# Side-chain replacements in a nanobody against an archaeal acylphosphatase

The nanobody covered a largely helical face of an archaeal acylphosphatase, where alanines and leucines lay among charged side chains. All structures and outcomes described here were computed, and none was confirmed by experiment.

Target sequence: MQIRAIAIVHGKVQGVGFRAATRALALDLGVKGYVENLSDGTVRVVAEAEEDIMENFLKCIEARELFGKNIVSKMDVTRENATGEFNDFSILR

Starting nanobody: QVQLVESGGGLVQPGGSLRLSCAASRSISSMTTVGWYRQAPGKERESVASHIGRSYKDYADSVKGRFTISRDNAKNTVYLQMNSLKPEDTAVYYCTTFDLRSGAFSWGQGTQVTVSS

Computed backbone of the complex, before any changes:
Amino acid sequence: MQIRAIAIVHGKVQGVGFRAATRALALDLGVKGYVENLSDGTVRVVAEAEEDIMENFLKCIEARELFGKNIVSKMDVTRENATGEFNDFSILR
Amino acid sequence: QVQLVESGGGLVQPGGSLRLSCAASRSISSMTTVGWYRQAPGKERESVASHIGRSYKDYADSVKGRFTISRDNAKNTVYLQMNSLKPEDTAVYYCTTFDLRSGAFSWGQGTQVTVSS
């Protein structure tokens, strides 16, 4: 069953390639949604995928081993029913 | 529980080249997320190169233009081509990948690279 996750990612996550890496991972796993920098220095990820794919996606983006230069200090995740509105995975600003 | 084995390390003179290999114990679709890290004595482990998805690659600034990450999916093997090696590249090099079965990163045992006259 598809779910939506909204993750607020904290840490050294802006200006370090985090959004590009997240998009590359999402495209490879078939995750739809978007990623964007927020003005408070965090990154918001909105994703829709099957539940098992979603859980692996979230573990990957949280783990510092994947993203080289970035350091995720925590992620605040809210899970919801998917709407099916996304057809791709985009970087918004 | 994928097992990763690094090889190809050794002693090389400055300016030389080495190719590191990281062989995975089984075929996994999650070869989508691989990386090379290194750790010199007394220093923190640092990322060297990342390969995510089909073509996304990123490199530490200190190795850009000298190191290239690549992979051969048919062999379940990831490579790090290291050219123009410098003494500061001396470290144990580790590969890592995300194991979809365990939901965690797997790490190899490491291979020593020593760059010295």

Residues were numbered sequentially along each chain, not by an antibody scheme. At the start, binder I52 and Y56 in CDR2 lay against the target helix spanning A20 to L29, while F98, L100 and F105 in CDR3 met the stretch from target N56 to L66. Each variant was made from, and compared with, the running best, initially the starting nanobody.

## S50Y/Y56R/L100I

S50Y/Y56R/L100I ranked far worse, with no reliable binding pose. Binder Y56 had rested on target A20, A21 and A24, which offer arginine no charge partner. Binder S50 had only grazed target L66, and L100 had contacted target N56. Any of the three replacements could have been responsible.

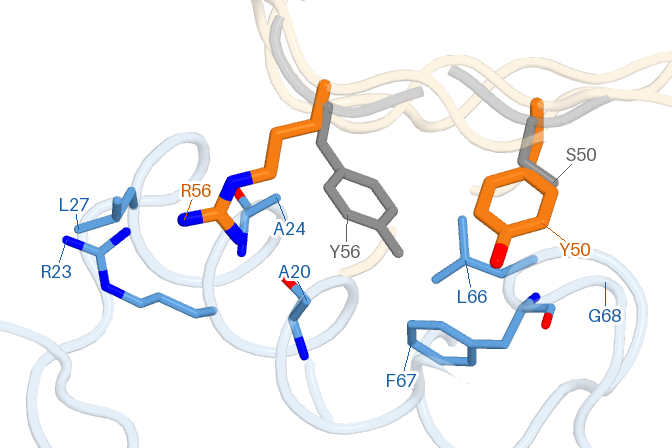
Y56R and S50Y laid onto the earlier pose near target A20, A24 and L66, with old side chains gray, new ones orange and target residues blue. Throughout, dashed lines are the polar contacts of just the one model drawn; the text counts only contacts that most of the models share.

## G53A/Y59N/F105Y

G53A/Y59N/F105Y was predicted to bind much worse and could not be placed with confidence. Binder F105 had contacted target A63, E65 and L66, where an added hydroxyl may have been hard to accommodate. In CDR2, G53 had been at the margin of target A24 and D28, and Y59 at that of target K69.

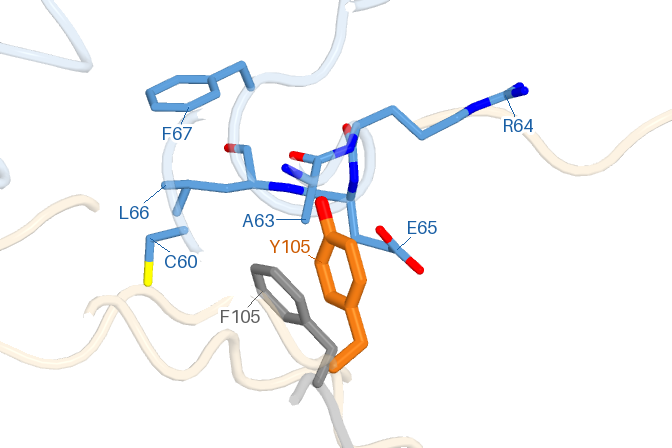
F105Y laid onto the earlier pose beside target A63, E65 and L66.

## T32I/Y56W/D58R

T32I/Y56W/D58R was predicted to destabilize the complex severely, leaving its geometry uncertain. Isoleucine could not keep the hydrogen bond from binder T32, in CDR1, to target D28. Tryptophan added bulk over the target's alanines, and arginine brought positive charge near target K69. These possible costs were not separated.

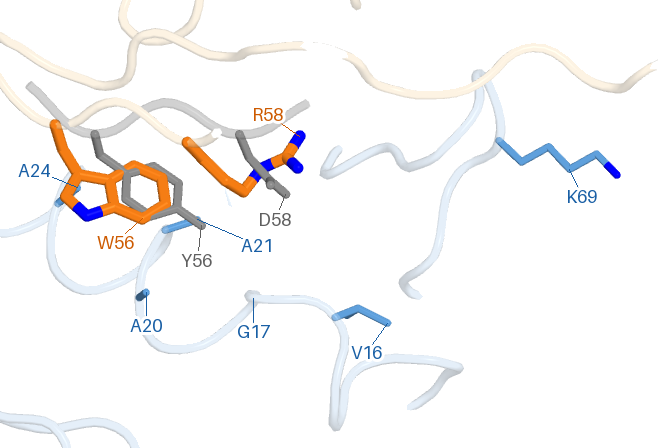
Y56W and D58R near target V16, A20, A21, A24 and K69.

## Y56T

Y56T alone ranked far worse and gave no dependable pose. The binder's tyrosine had covered target A20, A21 and A24. A short, branched threonine probably could not replace the broad face of a ring over such small side chains.

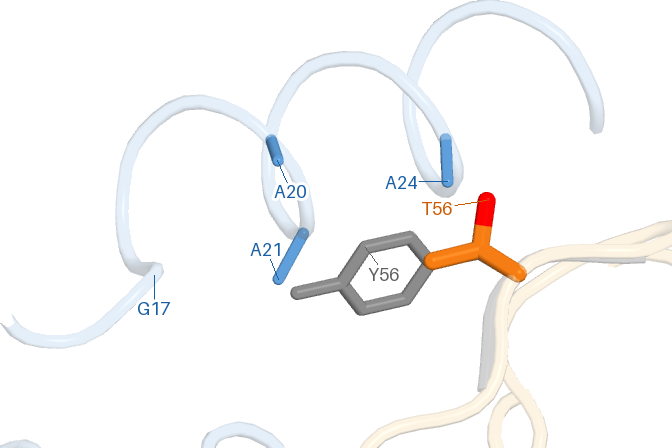
Y56T laid onto the earlier pose opposite target A20, A21 and A24.

## I52T/G53D/D58E

Much weaker binding was predicted for I52T/G53D/D58E, with no trustworthy pose. Binder I52 had sat among target A21, A24, L25, L66 and F67, a nonpolar cluster that threonine would probably fill poorly. Aspartate at binder position 53 might also have repelled target D28, whereas D58E kept its charge at the periphery.

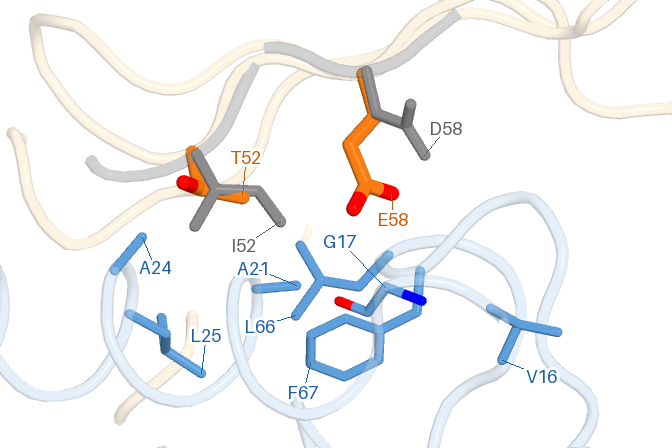
I52T and D58E laid onto the earlier pose near target V16, A21, L25, L66 and F67.

## T96P

T96P ranked worse. Neither residue at the base of the binder's CDR3 touched the target consistently, so contacts did not explain the loss. Proline may have disturbed the backbone supporting the loop.

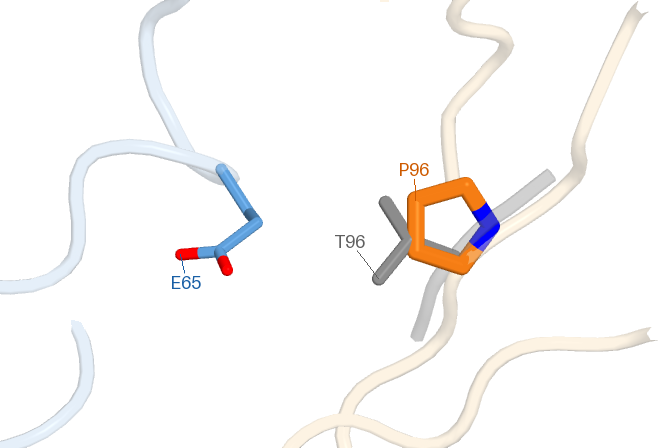
T96P shown with target E65.

## T32P

T32P was predicted to stabilize the complex and became the running best. The binder's threonine had hydrogen-bonded to target D28, whereas proline lay against target L25 and L29. Nonpolar contact with the leucines apparently outweighed the lost bond, and the ring may also have stiffened CDR1.

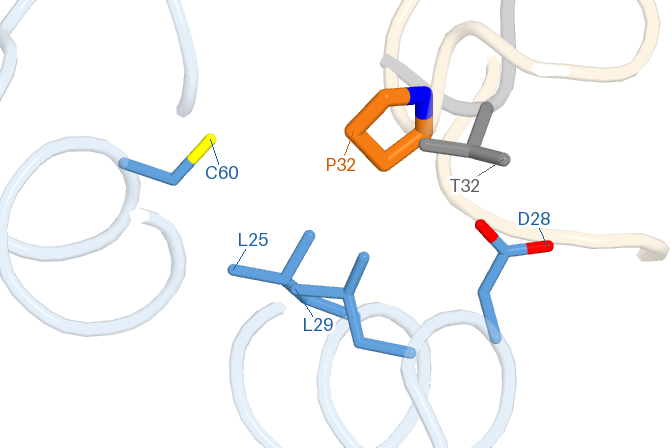
T32P beside target L25, D28 and L29.

## S29L/T33V/D58Y

S29L/T33V/D58Y was predicted to bind better, and all three replacements were carried forward. Binder V33 kept threonine's contact with target L66, exchanging a hydroxyl for a methyl group that suits leucine. Binder D58, which in the running best formed a salt bridge with target K69, gave way to a tyrosine against target F67. Binder position 29 had no steady contact before or after.

Elsewhere, binder S50 gained a hydrogen bond to the backbone of target L66, and a like-charge approach between binder K64 and target K69 disappeared. Binder S47 and F105 lost contact with target G68 and L66, respectively. No single replacement could be credited.

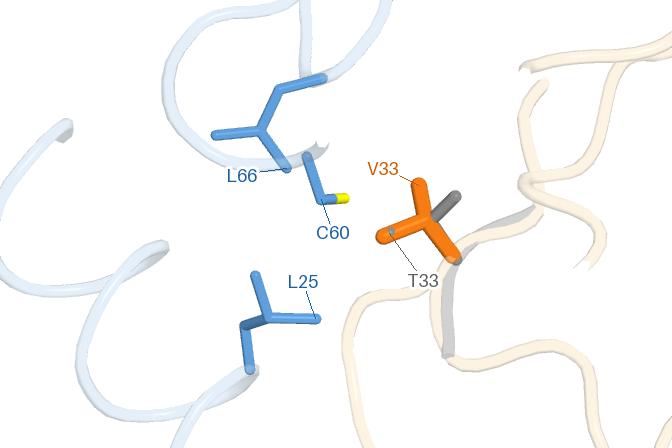
T33V near target L25, C60 and L66.

## Y56N

Y56N ranked worse than the new running best. Of the three target alanines under the binder's tyrosine, asparagine reached only A24, and a renewed contact between binder S47 and target G68 did not compensate. As with threonine, a small polar side chain seemed a poor cover for this patch.

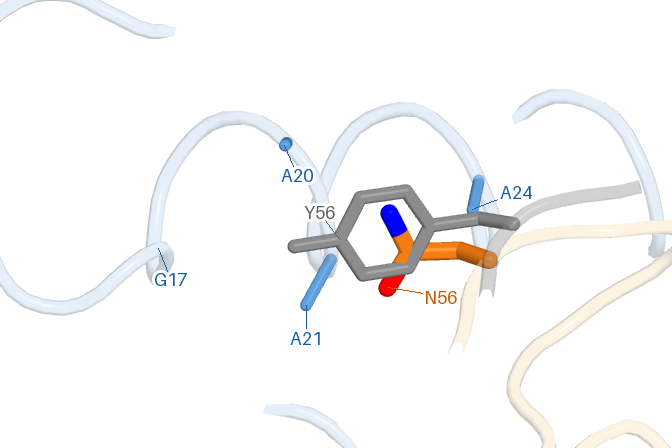
Y56N opposite target A20, A21 and A24.

## G53A/F98N/L100V

G53A/F98N/L100V was predicted to destabilize the complex greatly, and no reliable pose emerged. Binder F98 had lain on target N56, K59 and C60, while L100 had touched target L29 and N56 and bonded to the latter through its backbone. Shrinking both probably stripped CDR3 of packing surface, although G53A may have contributed.

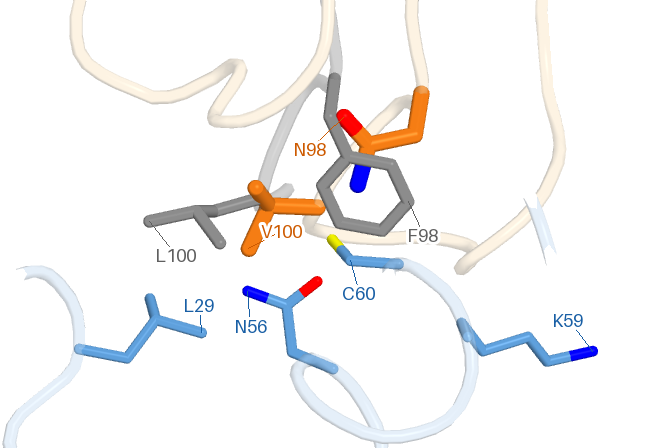
L100V and F98N near target L29, N56, K59 and C60.

## V33L/G53F/F105L

V33L/G53F/F105L ranked far worse and could not be confidently positioned. Binder V33 had contacted target L66, and F105 target A63 and E65. All three new side chains were nonpolar, which suggested a problem of shape, such as crowding where binder G53 had approached target A24 and D28.

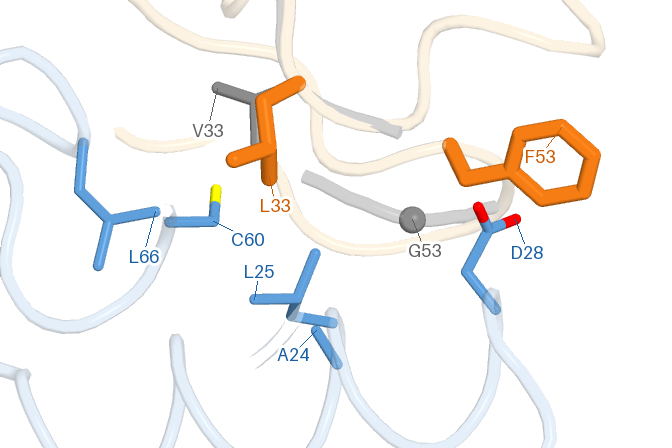
V33L and G53F laid onto the earlier pose near target A24, D28 and L66.

## P32S/S50Y/G103E

P32S/S50Y/G103E was predicted to bind far worse. Binder S32 hydrogen-bonded to target D28 but abandoned L25 and L29, reversing the exchange made by T32P. Binder Y50 bonded to the backbone of target E65 and L66, and E103 in CDR3 reached target N56 and K59. Meanwhile, binder Y58 lost target F67 and F98 lost target K59. The added hydrogen bonds apparently did not repay the lost packing.

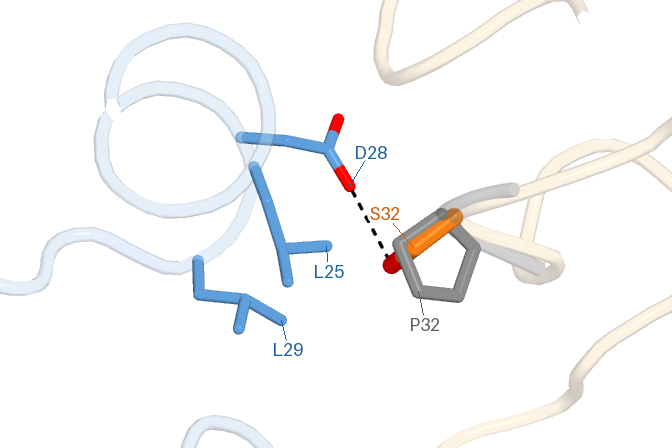
P32S beside target L25, D28 and L29.

## I52Y/G53L/F98V

A large destabilization was predicted for I52Y/G53L/F98V, and the pose shifted. Binder Y52 kept target A21 and A24 but lost L25 and L66, perhaps because its ring could not fit where isoleucine had. Binder L53 met target D28, and V98 touched target C60 and F67 but no longer N56 or K59. A new salt bridge from binder R45 to target E65 did not offset the changes.

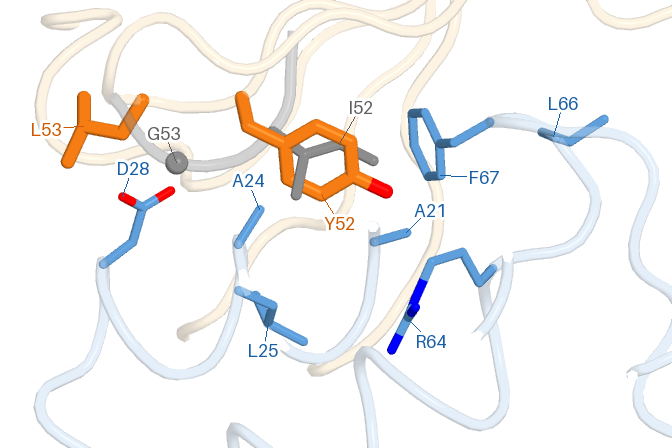
I52Y and G53L near target A21, A24, L25, D28 and L66.

## I52K

I52K by itself ranked far worse. The binder's lysine touched target A21, L66 and F67 and bonded to the L66 backbone, but lost A24 and L25. Binder P32 also left target L25, and binder Y37 and S50 lost hydrogen bonds to the target backbone. A charge in this nonpolar cluster seemed to unsettle the surrounding interface.

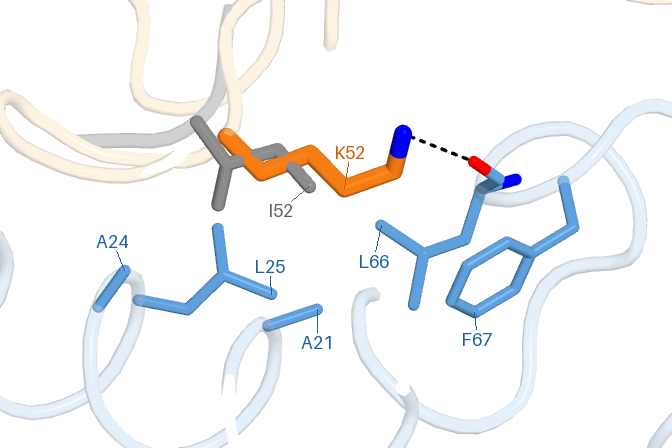
I52K among target A21, A24, L25, L66 and F67.

## V33L/G53N/F105V

V33L/G53N/F105V was predicted to bind much worse. Binder L33 added contact with target C60, and N53 bonded to the backbone of target A24, but V105 touched L66 instead of target A63 and E65. Binder P32 lost target L29 and I52 lost target L66, suggesting that the larger side chains had displaced their neighbors.

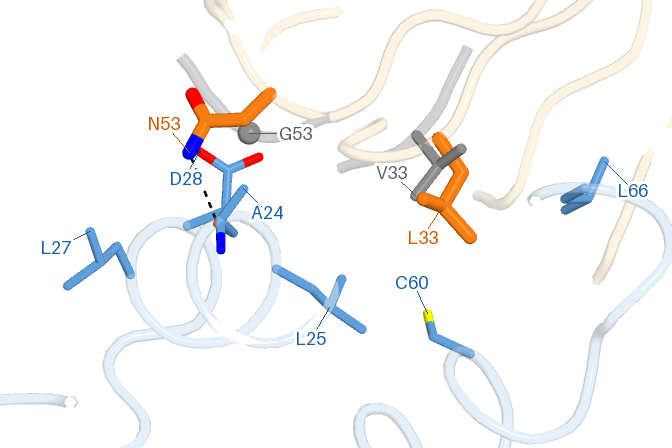
V33L and G53N near target A24, D28, C60 and L66.

## S50M/Y56F/K57I

S50M/Y56F/K57I ranked better and became the running best. Binder F56 covered the same three target alanines as tyrosine, so the hydroxyl appeared dispensable. Binder M50 gave up serine's bond to the target L66 backbone and only skimmed E65 and L66, while position 57 made no steady contact. Binder F105 regained target L66, and Y37 lost its bond to the target R64 backbone. The contacts did not clearly account for the gain.

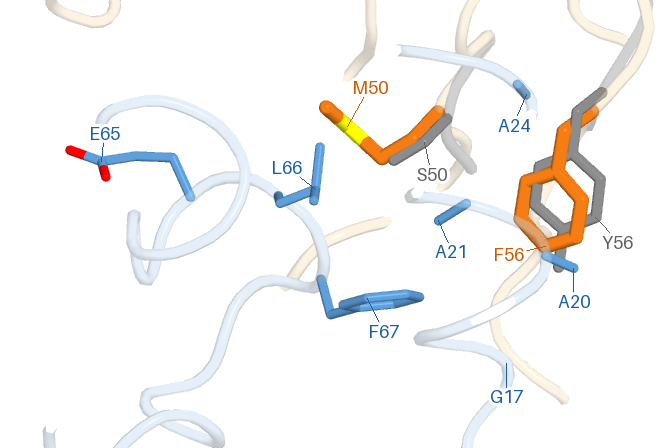
Y56F and S50M near target A20, A21, A24, E65 and L66.

## The resulting design

The best design carried S29L/T32P/T33V/S50M/Y56F/K57I/D58Y. It ranked far better than the start, and its interface was predicted with confidence.

Final nanobody: QVQLVESGGGLVQPGGSLRLSCAASRSILSMPVVGWYRQAPGKERESVAMHIGRSFIYYADSVKGRFTISRDNAKNTVYLQMNSLKPEDTAVYYCTTFDLRSGAFSWGQGTQVTVSS

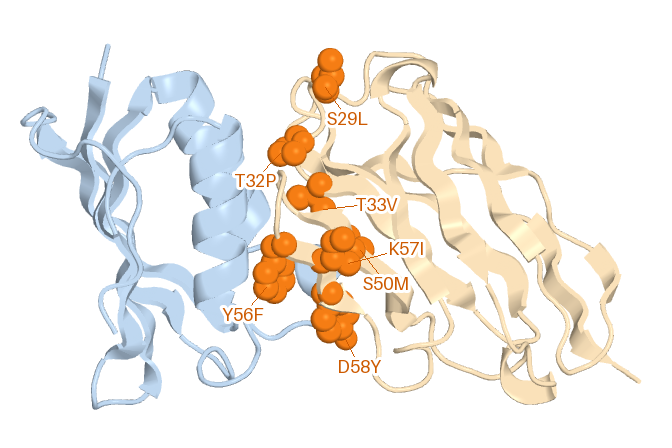
The final complex, with the target pale blue, the binder pale orange and side chains that differ from the start as orange spheres.

## What the predictions favored

The predictions favored close nonpolar packing. Single replacements gave the firmest evidence, supporting binder isoleucine at 52 among target A21, A24, L25 and L66, an aromatic ring (phenylalanine or tyrosine) at 56 over target A20, A21 and A24, and proline at 32 against target L25 and L29.

Less direct support went to binder V33 on target L66 and Y58 on target F67, and to retaining binder F98, L100 and F105, which together covered target N56 to L66. The binder framework completed the interface, with Y37 and S47 bonding to the target backbone and W107 lying on target E65.

The predictions disfavored lysine at binder position 52, small polar residues at 56 and proline at 96. Every variant that replaced binder G53 ranked far worse, so glycine was the cautious choice, although it was never replaced alone. Variants that gained hydrogen bonds or a salt bridge while losing packing around the target's leucines were predicted to bind far worse.